Engineer: The target is human prolactin-inducible protein: QDNTRKIIIKNFDIPKSVRPNDEVTAVLAVQTELKECMVVKTYLISSIPLQGAFNYKYTACLCDDNPKTFYWDFYTNRTVQIAAVVDVIRELGICPDDAAVIPIKNNRFYTIEILKVE

The starting minibinder is: SIKGVILVGLFRITYEATLQDDGKTVYVDFNIYLTEDGKEGLVNADRLTTKTKDIDEIEQQLITIVELFYPEEIARWKELQ

Structure prediction before any mutation:
């Protein structure tokens, strides 16, 4: 049983501050350190409810030499804390030949930023 | 590495923060335990990636994670106080 955690969150970029209702793009870059592929689900969670494209959840095949970048476009008129989350999951039909690791434990990775509205 | 324990409502969080070789990134490996009916159980074991070395900020980020993912449990605990 391998308890090694293999997701690297390379960056999670959001503006430090915006004006109310400016368009915001959040960018999450992830990679695996494993020589195998994994199915990842990526999404954002916020301290106050946000609507629309903020709530989109990606499912992707993440492989050794192919880091992935995910984007969310949204608006807010209030300062908010935003967590970016990467779940390693089991899902068929995502990786070629379903060649992906089967997650056992320690399959969720987080990073948090504050988006200030001034 | 630095280890710690924090309480958030009925949750107990244990963590170990380890500065990475770039001198900037900190991995915070943490366990979340919840007490229900007088019994404590492990709910999750996760990793936070952060750019701060400040233990107070790290602990606040862990509190934020629990509040974001378990808002109903936190709300119920506050009502019992």
């Amino acid at each position: 049983q391998d308890n090694t955690r293999k997701i690297i969150i390379k960056n999670f970029d959001i503006p430090k501050s915006v004006r109310p209702n400016d368009e915001v793009t959040a960018v999450l870059a992830v990679q695996t350190e494993l020589k195998e592929c994994m199915v990842v689900k990526t999404y954002l969670i916020s301290s106050i409810p946000l609507q629309g494209a903020f709530n989109y959840k990606y499912t992707a095949c993440l492989c050794d030499d192919n880091p992935k970048t995910f984007y969310w476009d949204f608006y807010t008129n209030r300062t908010v804390q935003i967590a970016a989350v990467v779940d390693v999951i089991r899902e068929l039909g995502i990786c070629p030949d379903d060649a992906a690791v089967i997650p056992i434990k320690n399959n969720r990775f987080y990073t948090i930023e504050i988006l200030k509205v001034e | 590495s630095i280890k710690g324990v924090i309480l958030v409502g009925l949750f107990r969080i244990t963590y170990e923060a380890t500065l990475q070789d770039d001198g900037k990134t900190v991995y915070v490996d943490f366990n979340i335990y919840l007490t229900e009916d007088g019994k404590e159980g492990l709910v999750n074991a996760d990793r936070l990636t952060t750019k701060t070395k400040d233990i107070d900020e790290i602990e606040q980020q862990l509190i934020t994670i629990v509040e974001l993912f378990y808002p109903e449990e936190i709300a119920r605990w506050k009502e019992l106080q």

Analyst: All structures and outcomes here are computed predictions about the interface, with no experimental measurement behind them.

Engineer: Is p.Leu48Trp, in the binder's fourth strand, a favourable mutation for predicted binding?

Analyst: No, it is predicted to be very unfavourable. Binder Leu48 rests against target Tyr110, and with tryptophan there the binder has no reliable placement on the target. The double ring is probably too large for the space leucine fills. The starting design remains the template, the best design so far.

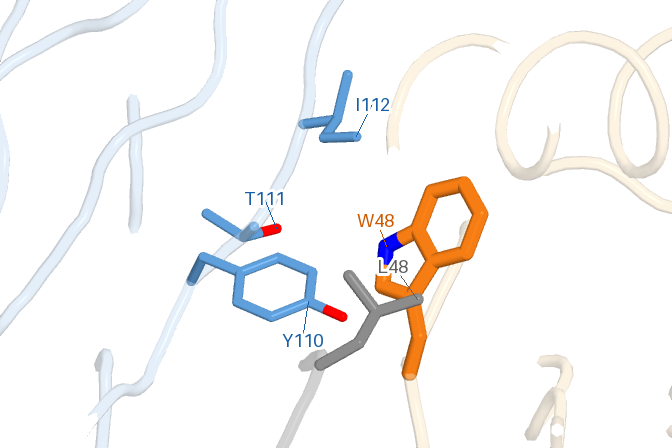
The p.Leu48Trp site, with the old side chain in gray, the new one in orange, and target Tyr110, Thr111 and Ile112 in blue. Dashes in these pictures mark polar contacts in a single prediction; the discussion ignores those that don't recur across predictions.

Engineer: I only have budget for mutants expected to bind better. Does p.Arg47Asp, on the same strand, qualify?

Analyst: It qualifies, as predicted binding goes up slightly. Binder Arg47 puts a positive charge beside target Arg5, whereas aspartate forms a salt bridge with it. The backbone hydrogen bonds to target Arg108 and Tyr110 persist, as does packing against Phe109. Binder Tyr27 now touches Arg5, but binder Asp29 loses its own salt bridge to that residue, a trade that may explain why the gain is small. This mutant becomes the template.

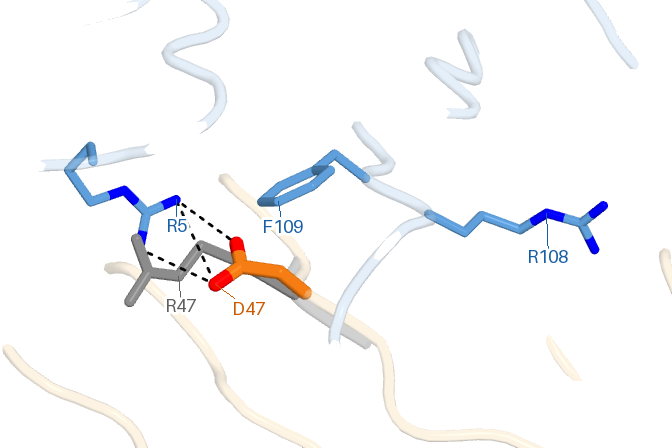
The p.Arg47Asp site with target Arg5, Arg108 and Phe109.

Engineer: What would you anticipate from p.Gln61Lys, in the binder's first helix?

Analyst: Essentially no change in predicted binding. Glutamine lies against target Ile112, and lysine keeps that contact while adding a hydrogen bond to the Ile112 backbone. Both side chains are long and flexible, so they may serve equally well here. The template keeps Gln61.

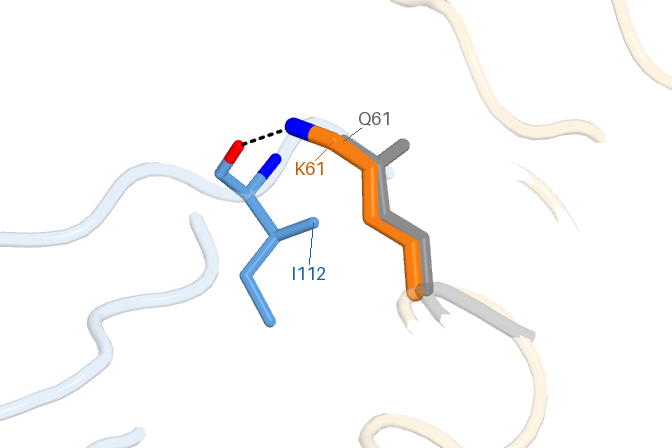
The p.Gln61Lys site with target Ile112.

Engineer: Would p.Gln61Val be expected to bind any differently from the template?

Analyst: Yes, far more weakly in the prediction. Where glutamine meets target Ile112, valine leaves no dependable arrangement of the complex. It is short, branched near the backbone and less suited to a helix than glutamine or lysine, so reach or helix stability may suffer. Gln61 stays.

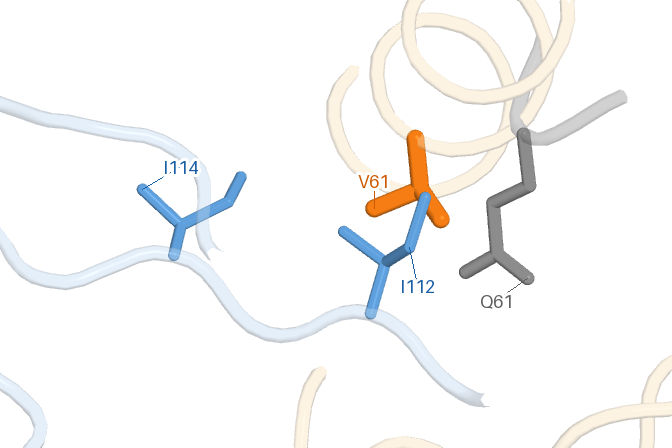
The p.Gln61Val site with target Ile112 and Ile114.

Engineer: What is the expected affinity change for p.Thr49Trp, in the fourth strand?

Analyst: A decrease is expected. Binder Thr49 makes backbone hydrogen bonds with target Tyr110 and Thr111. Tryptophan keeps them, spreads over target Arg5, Ile7, Ile8 and Ile9, and hydrogen bonds to the Ile7 backbone. Meanwhile, binder Asp47 gives up its salt bridge with target Arg5 and bonds to Asn106 instead. The ring may disturb the surroundings of Arg5 more than its extra contacts repay, and the template keeps Thr49.

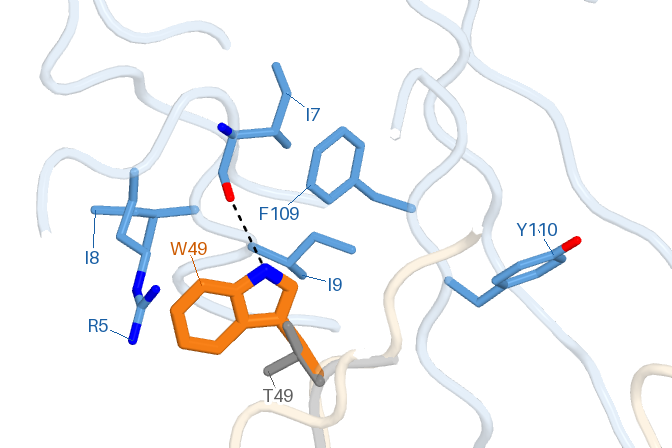
The p.Thr49Trp site with target Arg5, Ile7, Ile8, Ile9, Phe109 and Tyr110.

Engineer: Could you say whether p.Ile65Leu, in the first helix, is favourable?

Analyst: It is unfavourable for modelled binding. Both side chains sit against target Tyr110 and Ile112, but their neighbours adjust. Binder Asp47 loses its backbone bond to target Arg108, and binder Phe69 loses contact with target Val85 and Arg108. New polar links to target Arg5, Gln81 and Glu113 do not make up the difference. The shape of isoleucine seems to seat the helix better, so it stays.

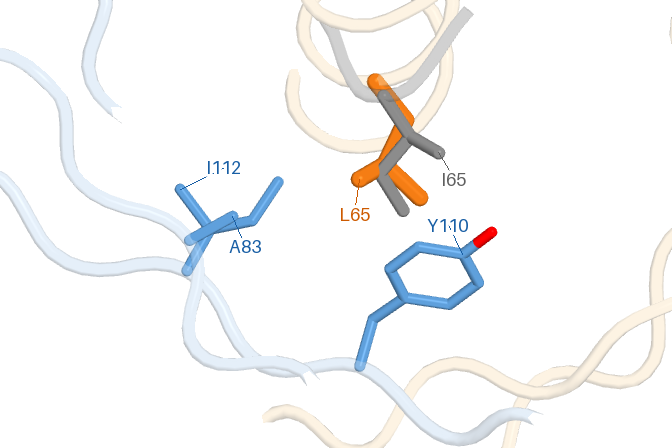
The p.Ile65Leu site with target Ala83, Tyr110 and Ile112.

Engineer: Does p.Leu68Ser, further along that helix, earn a place in my budget?

Analyst: It doesn't, because predicted binding drops sharply. Binder Leu68 covers target Ile45, Ser46 and Ser47, and the serine mutant cannot be placed on the target with confidence. A small polar side chain presumably removes hydrophobic packing that holds this part of the helix down. Leu68 is retained.

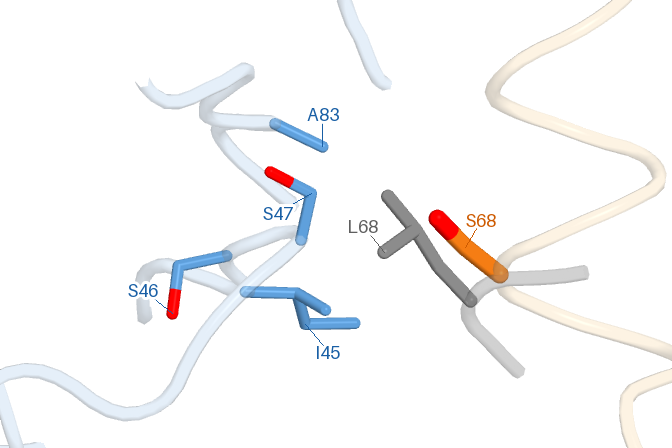
The p.Leu68Ser site with target Ile45, Ser46, Ser47 and Ala83.

Engineer: If the binder carried p.Tyr27Asp in its third strand, what outcome would you anticipate?

Analyst: A slight decline in computed binding. The tyrosine leans on target Arg5, while aspartate hardly reaches it, and binder Asp47 loses its salt bridge to that arginine. Gains elsewhere, including a salt bridge from binder Lys51 to target Glu113, fall short of compensating. An acid near Arg5 apparently needs the right reach to be useful. The template keeps Tyr27.

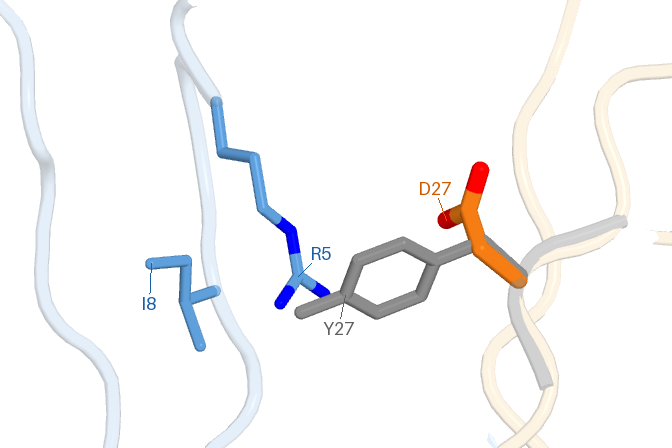
The p.Tyr27Asp site with target Arg5 and Ile8.

Engineer: Would p.Ala75Glu, in the second helix, leave predicted binding any different?

Analyst: No, it is predicted to be essentially the same. Neither alanine nor glutamate makes lasting contact with the target. A salt bridge appears between binder Lys51 and target Glu113, with no evident benefit, and the mutation is not carried forward.

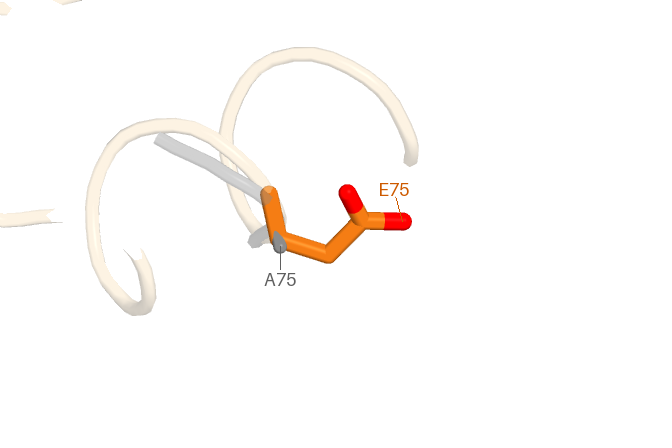
The p.Ala75Glu site, with no target residue near enough to be drawn.

Engineer: What affinity change is expected for p.Ile65Trp, back in the first helix?

Analyst: A large predicted decrease. Isoleucine fits against target Tyr110 and Ile112, but tryptophan yields no trustworthy bound structure. Its bulk probably keeps the helix from settling onto those residues. The template is unchanged.

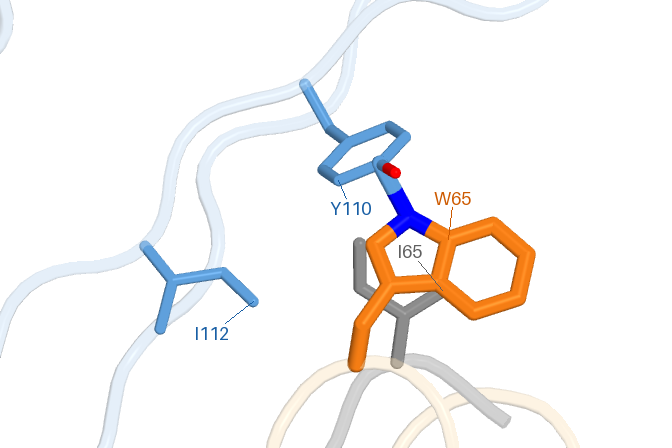
The p.Ile65Trp site with target Tyr110 and Ile112.

Engineer: Is p.Ile65Tyr a favourable mutation at that position?

Analyst: No, the prediction is strongly unfavourable. The isoleucine's fit against target Tyr110 and Ile112 again gives way to an uncertain placement of the binder. With leucine worse and both aromatics far worse, this site appears sensitive to shape as well as size. Ile65 stays.

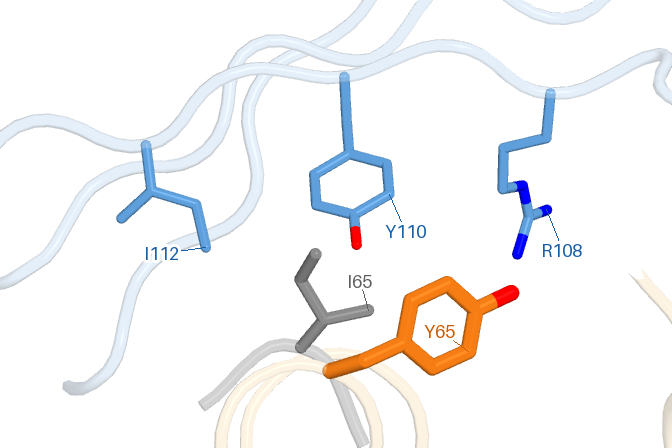
The p.Ile65Tyr site with target Arg108, Tyr110 and Ile112.

Engineer: Does p.Asp46Asn, in the fourth strand, qualify as an improvement?

Analyst: It doesn't, since modelled binding goes down. Aspartate and asparagine both touch target Tyr110 and hydrogen bond to it. Elsewhere, binder Leu68 loses target Ile45 and binder Phe69 loses target Arg108, while binder Thr64 gains a hydrogen bond to target Gln81. The negative charge may matter near Arg108, though the residue's own contacts do not explain the decline. The template keeps Asp46.

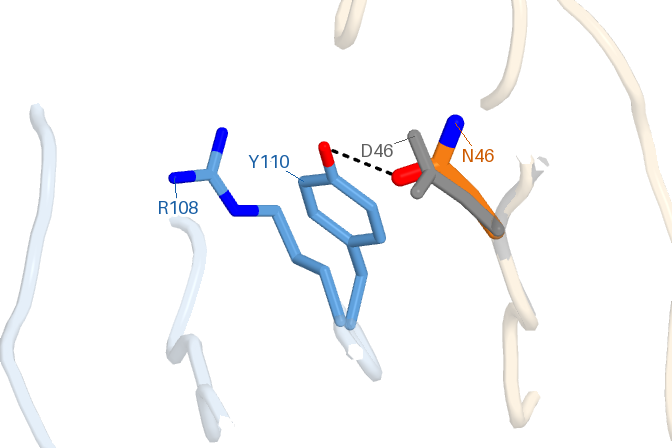
The p.Asp46Asn site with target Arg108 and Tyr110.

Engineer: What outcome would you anticipate for p.Thr64Phe, in the first helix?

Analyst: An improvement in predicted binding. Threonine touches only target Ile112, while phenylalanine also extends to Ser47 and Gln81. Binder Leu48 gains contact with target Ile112, although binder Leu68 lets go of Ser47. There seems to be room here for a ring to cover surface that threonine leaves open. This mutant, carrying Asp47 and Phe64, becomes the template.

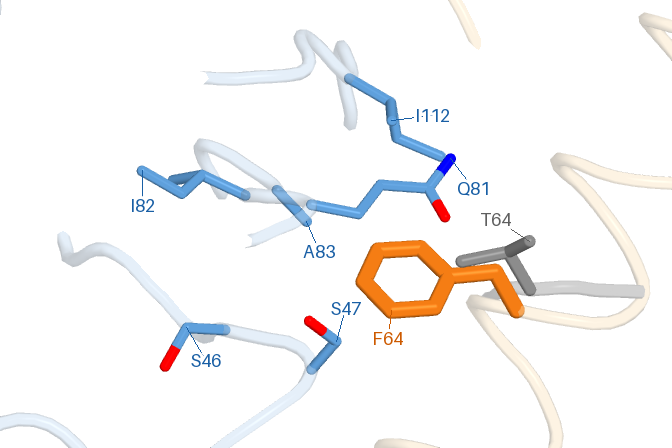
The p.Thr64Phe site with target Ser46, Ser47, Gln81, Ile82, Ala83 and Ile112.

Engineer: Would p.Asp47Arg, restoring the original strand residue, be expected to bind differently from this template?

Analyst: No, essentially no differently in the prediction. Arginine loses the salt bridge to target Arg5 but keeps the backbone bonds to Arg108 and Tyr110 and the contact with Phe109. Binder Ala45 loses its backbone bond to target Asn106, while binder Gln20 and Tyr27 gain hydrogen bonds to Arg5, which may compensate. The charge at binder position 47 thus looks like a small, context-dependent influence. Asp47 stays.

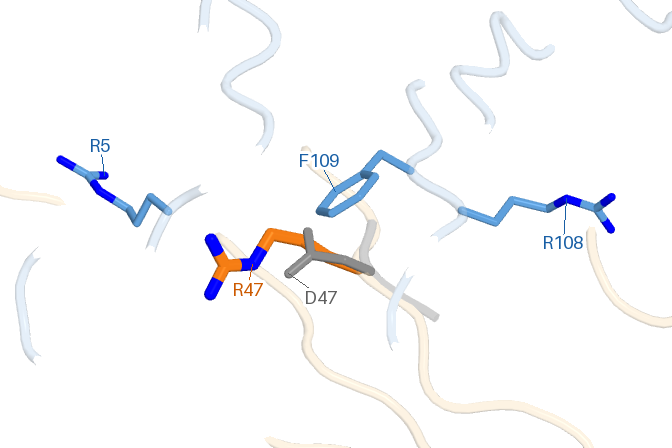
The p.Asp47Arg site with target Arg5, Arg108 and Phe109.

Engineer: What is the expected affinity change for p.Ala45Val, on the same strand?

Analyst: None to speak of is predicted. Either residue pairs its backbone with that of target Asn106, an interaction that needs no particular side chain, and valine adds no new contact. The template keeps Ala45.

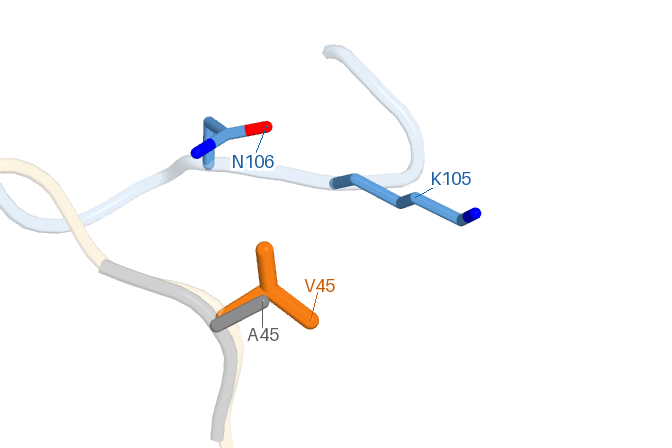
The p.Ala45Val site with target Lys105 and Asn106.

Engineer: Could you say whether p.Asp46Gln, next door, is favourable?

Analyst: It is unfavourable for computed binding. Glutamine keeps the contact and hydrogen bond with target Tyr110 and also touches Arg108. However, binder Ala45 loses its backbone bond to target Asn106, and binder Phe69 loses target Val85. Both neutral amides fare worse than aspartate, which suggests that its charge contributes. Asp46 is retained.

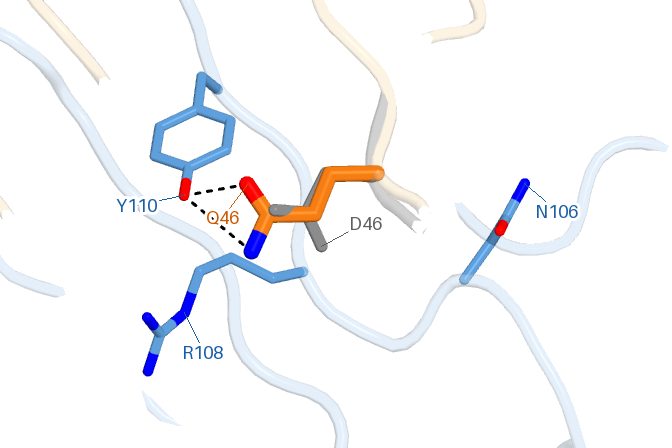
The p.Asp46Gln site with target Asn106, Arg108 and Tyr110.

Engineer: Does p.Phe69Thr, in the first helix, qualify for my budget?

Analyst: It qualifies, with a slight rise in predicted binding. Phenylalanine lies against target Ile45, Val85, Arg108 and Tyr110. Threonine exchanges that packing for a hydrogen bond to Tyr110, and binder Asp46 loses its own hydrogen bond to that residue. A small polar partner may suit the tyrosine's hydroxyl, though the contacts do not show why the lost packing costs so little. This mutant becomes the template.

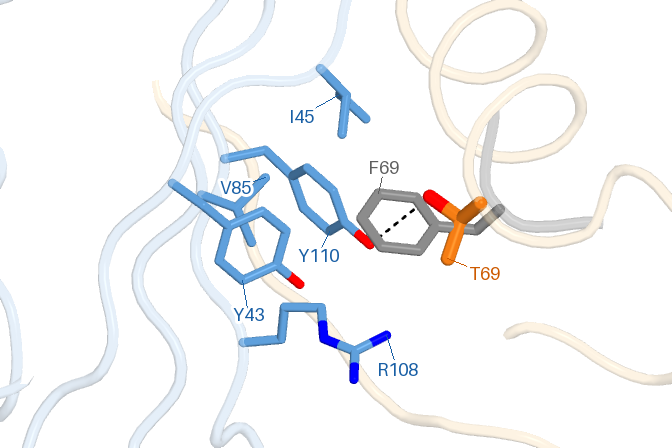
The p.Phe69Thr site with target Tyr43, Ile45, Val85, Arg108 and Tyr110.

Engineer: Which design is best overall?

Analyst: The one combining p.Arg47Asp, p.Thr64Phe and p.Phe69Thr. Its interface is confidently modelled and is predicted to be far better than that of the starting design.

Its sequence is: SIKGVILVGLFRITYEATLQDDGKTVYVDFNIYLTEDGKEGLVNADDLTTKTKDIDEIEQQLIFIVELTYPEEIARWKELQ

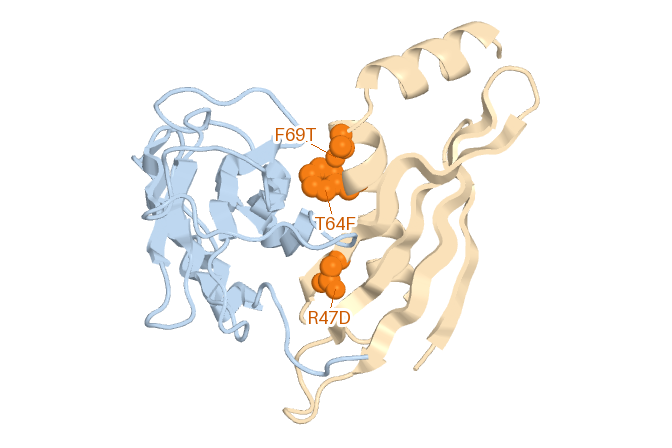
The whole final complex, with the target in pale blue, the binder in pale orange and the side chains that differ from the start as orange spheres.

Engineer: What does this target want from a binder?

Analyst: The predictions favour a strand that pairs with the target's backbone, beside a helix that covers target Tyr110 and Ile112. Binder positions 45, 47 and 49 supply backbone bonds to target Asn106, Arg108, Tyr110 and Thr111. Along that binder strand, alanine and valine both serve at 45, aspartate beats either amide at 46, and leucine suits 48. Near target Arg5, binder Tyr27 is slightly preferred to aspartate, and aspartate at 47 offers at most a small advantage over arginine.

On the binder's helix, the predictions favour a long, flexible side chain at 61, phenylalanine at 64, isoleucine at 65 and leucine at 68, with a slight preference for a hydrogen-bonding threonine at 69. They argue against tryptophan at 48 or 49, valine at 61, leucine or large aromatics at 65, and serine at 68. Added bulk appears to pay only where there is room for it, as at 64, and extra contacts alone do not ensure better predicted binding.